Mutating an antibody Fv against an ArsR family regulator

The target is an ArsR family transcriptional regulator from Betaproteobacteria, possibly a single domain of it.

Target sequence (residues cited without a prefix): MSEANLSTSSTAEASYEPWVSPDQAEVHFILERASRYFSLLAEPARLRILQAVCDKECSVQEIVGQTSLPQPNVSRHLSLLFNAGVLSRRRDGTFVFYKVSDPLVTQLCRTVCVHLATSALAKPSVV

Starting Fv (heavy chain H:, light chain L:, each numbered sequentially): VH: EVQLVESGGGLVQPGGSLRLSCAASGFTLSGAIMHWVRQAPGKGLEWVASIDVFVDDTYYADSVKGRFTISADTSKNTAYLQMNSLRAEDTAVYYCARERTGFLSADLDYWGQGTLVTVSS VL: DIQMTQSPSSLSASVGDRVTITCRASQSIDFFLAWYQQKPGKAPKLLIYSADILQSGVPSRFSGSRSGTDFTLTISSLQPEDFATYYCQQGVNSYEFTFGQGTKVEIK

Every structure and binding verdict here is computed, not measured.

1. The first round puts valine in place of H:Ala106 in CDR-H3 and methionine in place of L:Tyr95 in CDR-L3. The alanine grazes Arg76 and Leu80, while the tyrosine packs against Ser75 and Arg76 and hydrogen-bonds to Ser79. Of the starting design and the variant, the better predicted binder is the variant, which becomes the running best. H:Val106 packs against Arg76 and Leu80. L:Met95 gives up the Ser79 bond, keeps the packing and adds a backbone-to-backbone hydrogen bond with Pro72. Elsewhere some contacts fade, but H:Asp57 gains a hydrogen bond to Gln71 and H:Tyr59 one to Ser75. A closer nonpolar fit around Arg76 may explain the gain, though neither mutation can be credited alone.

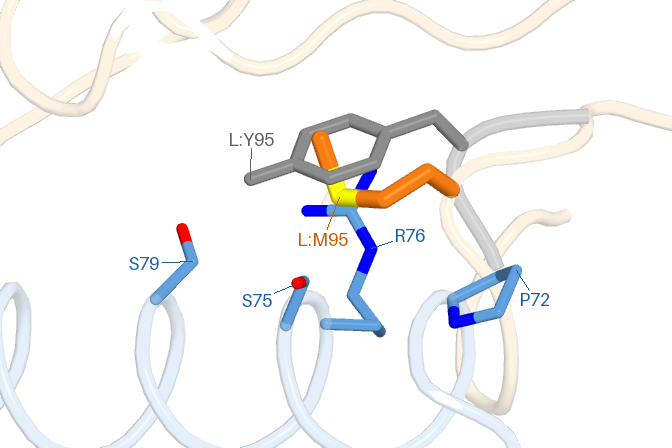
Methionine in place of L:Tyr95 near Pro72, Ser75, Arg76 and Ser79, with the old side chain gray, the new one orange and target residues blue. Throughout, dashed lines are the polar contacts of just the one model drawn; the text goes by what most predictions agree on, which may be fewer bonds.

2. This round tries isoleucine in place of H:Leu104, a CDR-H3 residue resting on Leu40 and Leu80. Against the running best, predicted binding is about a tie, and leucine stays. The isoleucine keeps Leu40, loses Leu80 and reaches Arg36 and Ala84, while L:Ile53 also meets Arg36. This largely nonpolar patch seems to accept either shape, trading one contact for another.

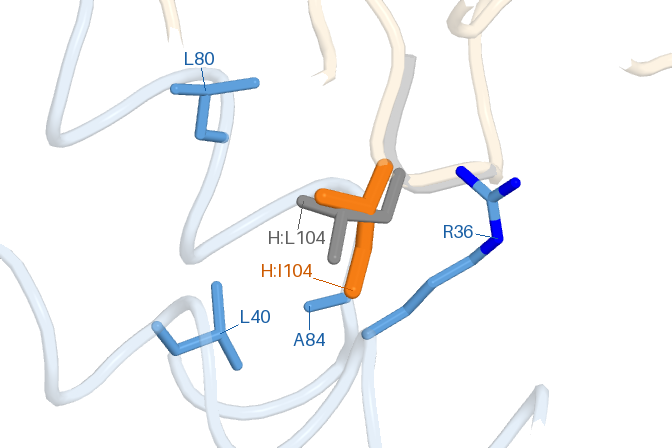
Isoleucine in place of H:Leu104, with Arg36, Leu40, Leu80 and Ala84.

3. Next comes valine in place of H:Tyr59 in CDR-H2, which packs on Pro72 and hydrogen-bonds to Ser75. The mutation sharply lowers predicted affinity and is dropped. The variant has no reliable pose from which to read contacts. A short, branched side chain probably cannot cover Pro72 as an aromatic ring does.

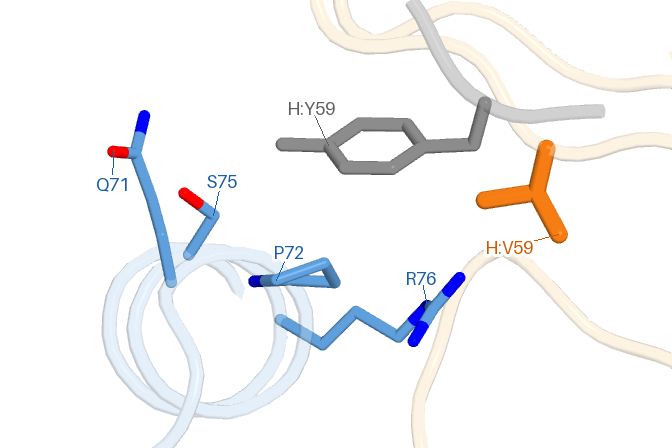
Valine in place of H:Tyr59, with Gln71, Pro72, Ser75 and Arg76.

4. The same position now takes phenylalanine in place of H:Tyr59, removing only the hydroxyl from the residue that meets Pro72 and Ser75. Of the two designs, the better predicted binder is the variant, and it becomes the running best. H:Phe59 packs against both residues, and L:Met95 now packs on Pro72 too. Read alongside the valine, this suggests that the ring matters and the hydrogen bond is dispensable, perhaps because a partly buried hydroxyl barely repays the cost of shedding water.

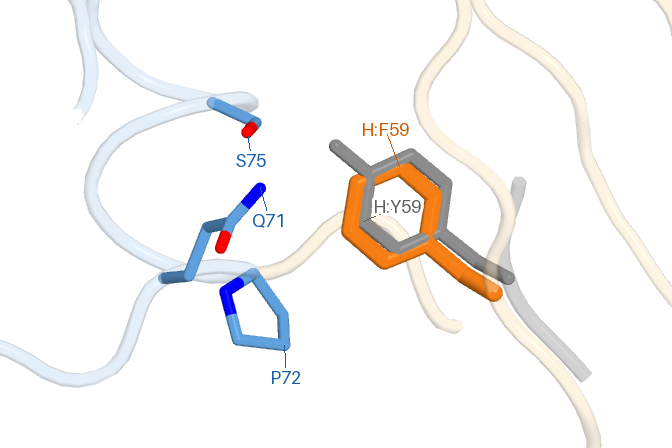
Phenylalanine in place of H:Tyr59, with Gln71, Pro72 and Ser75.

5. The mutation is serine in place of L:Asn93 in CDR-L3, whose backbone hydrogen-bonds to Asn73. Serine versus the running best is roughly a draw in modelled binding, so asparagine is kept. The serine makes the same bond, and a main-chain contact is plausibly indifferent to which small polar side chain is attached.

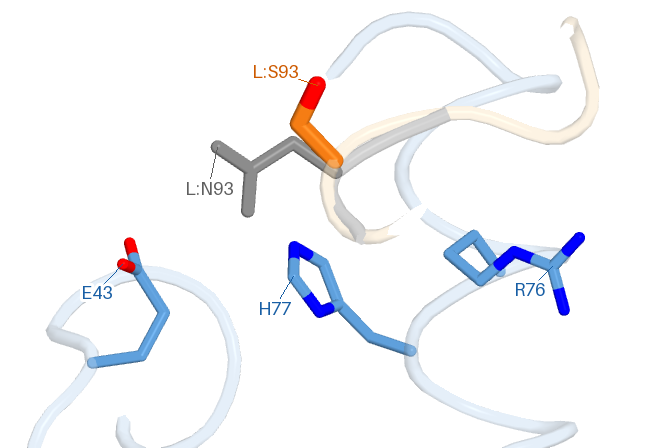
Serine in place of L:Asn93, with Glu43, Arg76 and His77.

6. This round combines leucine in place of H:Val55, tyrosine in place of L:Asp30 and phenylalanine in place of L:Met95. H:Val55 in CDR-H2 packs on the strand residue Val96, and L:Asp30 in CDR-L1 only brushes Ser39. L:Met95 lies against Pro72, Ser75 and Arg76, with its backbone bond to Pro72. Together they cut predicted affinity steeply and are discarded. No dependable pose emerges. Each replacement is bulkier, so crowding is possible, but the culprit is unclear, especially as the starting design accommodates a ring at L:95.

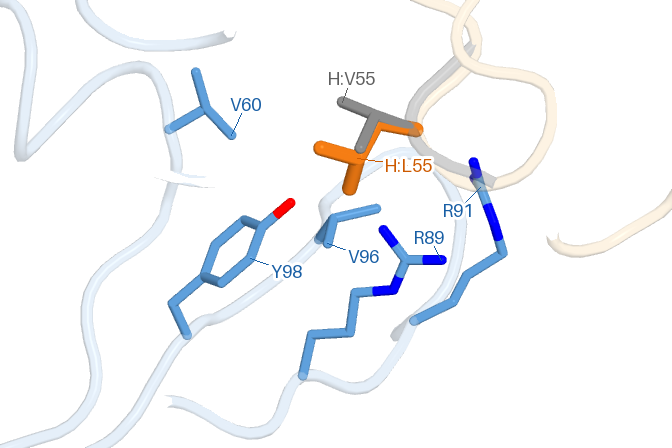
Leucine in place of H:Val55, overlaid on the earlier design's pose, with Val60, Arg89, Arg91, Val96 and Tyr98.

7. Here the mutation is leucine in place of L:Ser94, a CDR-L3 residue with a backbone hydrogen bond to Arg76. Of the pair, the running best is by far the better predicted binder, and it stands. The variant cannot be placed on the target with confidence. Leucine has the same backbone groups, so its larger, nonpolar side chain presumably disturbs the loop or its close approach to the helix.

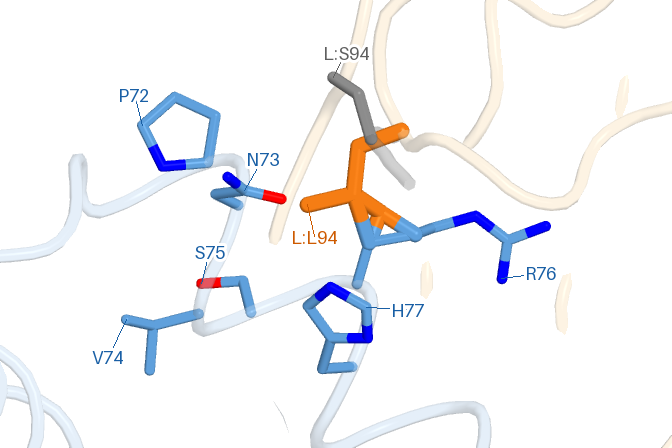
Leucine in place of L:Ser94, with the target stretch from Pro72 to His77.

8. This round pairs alanine in place of H:Phe54 with serine in place of L:Asn93. The CDR-H2 phenylalanine lies across the strand residues Arg89, Arg90, Arg91 and Val96 and has a backbone bond to Arg91, while the asparagine has its backbone bond to Asn73. In predicted binding, the advantage goes to the running best, which is retained. Both backbone bonds survive, but the ring's packing disappears, although H:Val55 picks up Arg89. The bonds from H:Asp57 to Gln71 and from the L:Ser50 backbone to Arg36 also go. Since the serine alone is neutral in round 5, the missing ring is the likely cause.

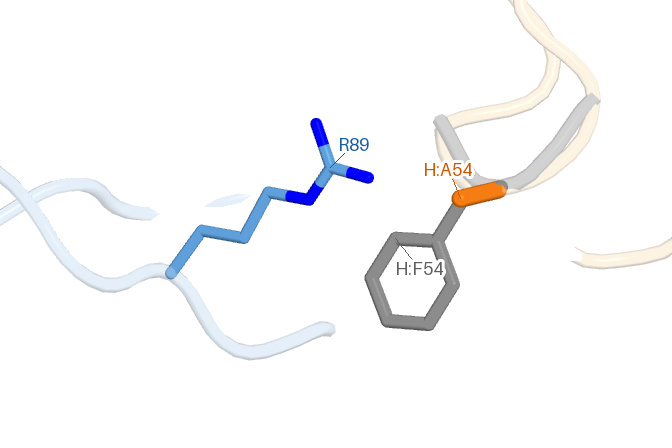
Alanine in place of H:Phe54 beside Arg89, with the old binder overlaid on the new pose.

9. The mutations are leucine in place of H:Gly31 in CDR-H1 and tyrosine in place of H:Asp52 in CDR-H2. Both old residues make only glancing contact with Arg89. The pair greatly lowers expected affinity and is not kept. With no trustworthy pose, the contacts offer no explanation. There may be little room for large side chains here, or either old residue may help shape its loop.

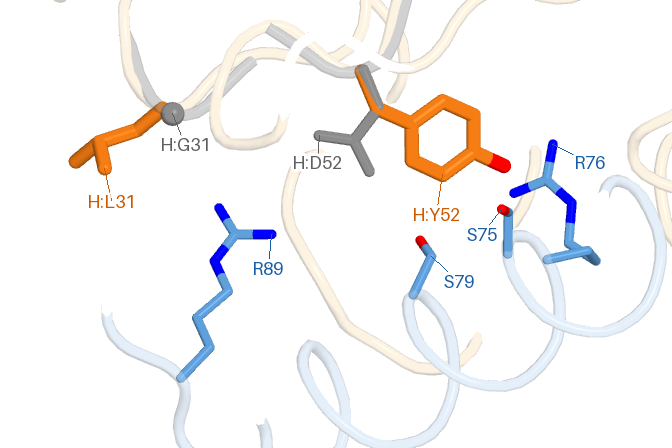
Tyrosine in place of H:Asp52 and leucine in place of H:Gly31, overlaid on the earlier design's pose, with Ser75, Arg76, Ser79 and Arg89.

10. This round tests glutamine in place of L:Asp30, which just brushes Ser39. Of the two designs, neither is clearly the better predicted binder, so aspartate remains. The longer glutamine hydrogen-bonds to Arg46 and to the backbone of Ser39. These bonds may simply replace ones made with water, while the negative charge near Arg46 is lost.

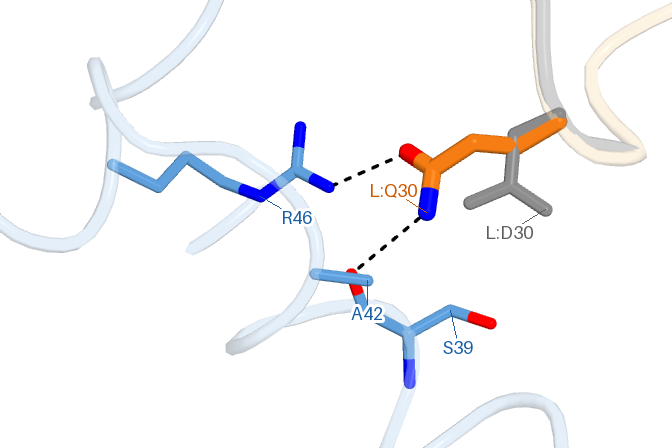
Glutamine in place of L:Asp30, with Ser39, Ala42 and Arg46.

11. Next is tyrosine in place of H:Glu99, the CDR-H3 residue that forms a salt bridge with Arg76. Tyrosine versus the running best gives a large predicted advantage to the running best, and glutamate stays. No convincing pose is found. The likely reason is that Arg76, closely surrounded by the binder, loses its counter-charge and must make room for a bulky ring.

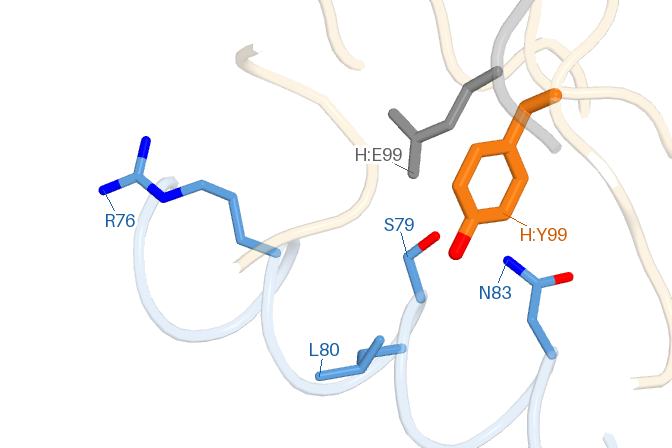
Tyrosine in place of H:Glu99, with Arg76, Ser79, Leu80 and Asn83.

12. This round brings serine in place of H:Gly102, tyrosine in place of H:Phe103 and glycine in place of L:Val92. In CDR-H3, the glycine backbone bonds to Asn83, which the phenylalanine only skims. The CDR-L3 valine lightly touches Arg76, His77 and Leu80. The combination raises predicted affinity and becomes the running best. H:Ser102 keeps the backbone bond, and L:Gly92 stays in faint contact. H:Tyr103 packs against Tyr37, Leu40, Leu80, Asn83 and Ala84, while H:Leu104 moves from the two leucines to Arg36. Seating a ring on this mostly hydrophobic patch plausibly helps, but any of the three mutations could enable the rearrangement.

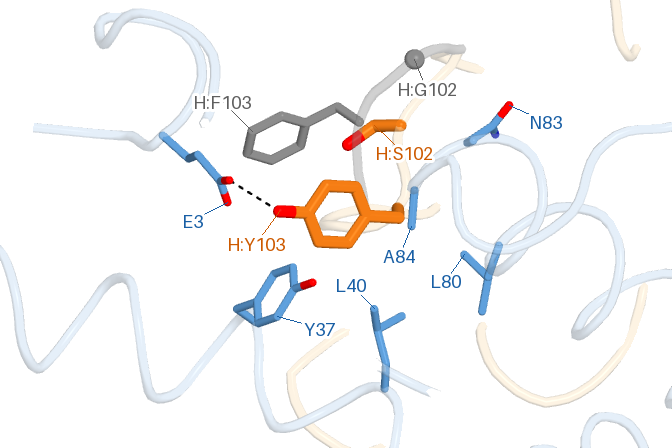
Tyrosine in place of H:Phe103 and serine in place of H:Gly102, with Tyr37, Leu40, Leu80, Asn83 and Ala84.

13. The mutations are lysine in place of H:Asp56, leucine in place of L:Gly91 and histidine in place of L:Gly92. The CDR-H2 aspartate grazes Arg91. In CDR-L3, L:Gly91 has a backbone bond to Arg76, and L:Gly92 skims Arg76, His77 and Leu80. Of the two designs, the better predicted binder is the running best, which carries on. H:Lys56 packs on Arg91, bringing positive charges together. L:Leu91 loses the backbone bond, and L:His92 makes only slight contacts, now including Glu43 and Arg46. Repulsion and the lost bond may both contribute.

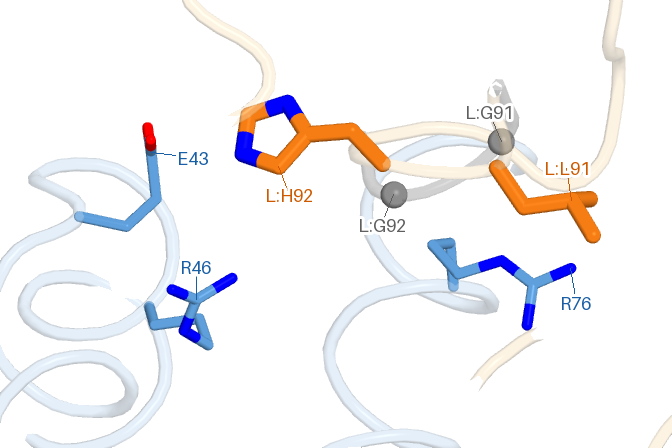
Histidine in place of L:Gly92 and leucine in place of L:Gly91, with Glu43, Arg46 and Arg76.

14. This round sets valine in place of H:Asp52, arginine in place of H:Glu99 and aspartate in place of L:Ser94. H:Asp52 is in marginal contact with Arg89, while H:Glu99 holds Arg76 by its salt bridge and L:Ser94 by a backbone bond. Predicted binding strongly favors the running best, and the variant is set aside. Its pose is too uncertain to interpret. Reversing the charge opposite Arg76 is a natural suspect, consistent with round 11, but the other two positions also feature in poorly scoring variants.

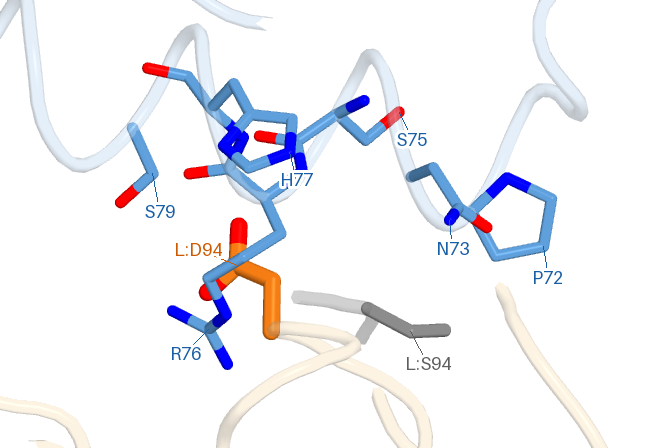
Aspartate in place of L:Ser94, overlaid on the earlier design's pose, with Pro72, Asn73, Ser75, Arg76, His77 and Ser79.

The best design overall comes from round 12 and carries the mutations of rounds 1, 4 and 12. It is predicted to bind far better than the start, with a confidently modelled interface.

Final sequence: VH: EVQLVESGGGLVQPGGSLRLSCAASGFTLSGAIMHWVRQAPGKGLEWVASIDVFVDDTFYADSVKGRFTISADTSKNTAYLQMNSLRAEDTAVYYCARERTSYLSVDLDYWGQGTLVTVSS VL: DIQMTQSPSSLSASVGDRVTITCRASQSIDFFLAWYQQKPGKAPKLLIYSADILQSGVPSRFSGSRSGTDFTLTISSLQPEDFATYYCQQGGNSMEFTFGQGTKVEIK

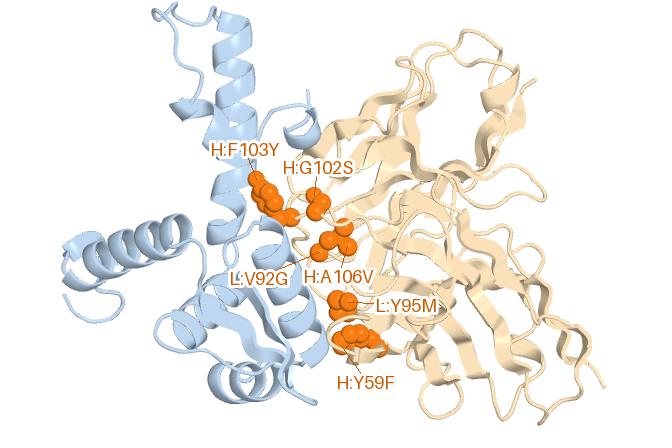
The final complex, with the target pale blue, the binder pale orange and side chains that differ from the start as orange spheres.

The predictions favor a binder built around Arg76, with an acid at H:99, nonpolar packing from H:Val106 and L:Met95, and backbone bonds from the small L:Gly91 and L:Ser94. They favor aromatic rings at H:54 across Arg89 to Arg91 and Val96, and at H:59 over Pro72, where phenylalanine beats tyrosine. The best design also seats H:Tyr103 on the patch around Leu40 and Leu80, and pairs L:Asp52 with Arg36. Conservative swaps at H:104, L:30 and L:93 matter little. The predictions disfavor trimming the rings at H:54 or H:59, removing the charge at H:99 and placing leucine at L:94. Less certainly, since these mutations come in groups, they disfavor a positive charge beside Arg91 and added bulk at H:31, H:52 or L:91.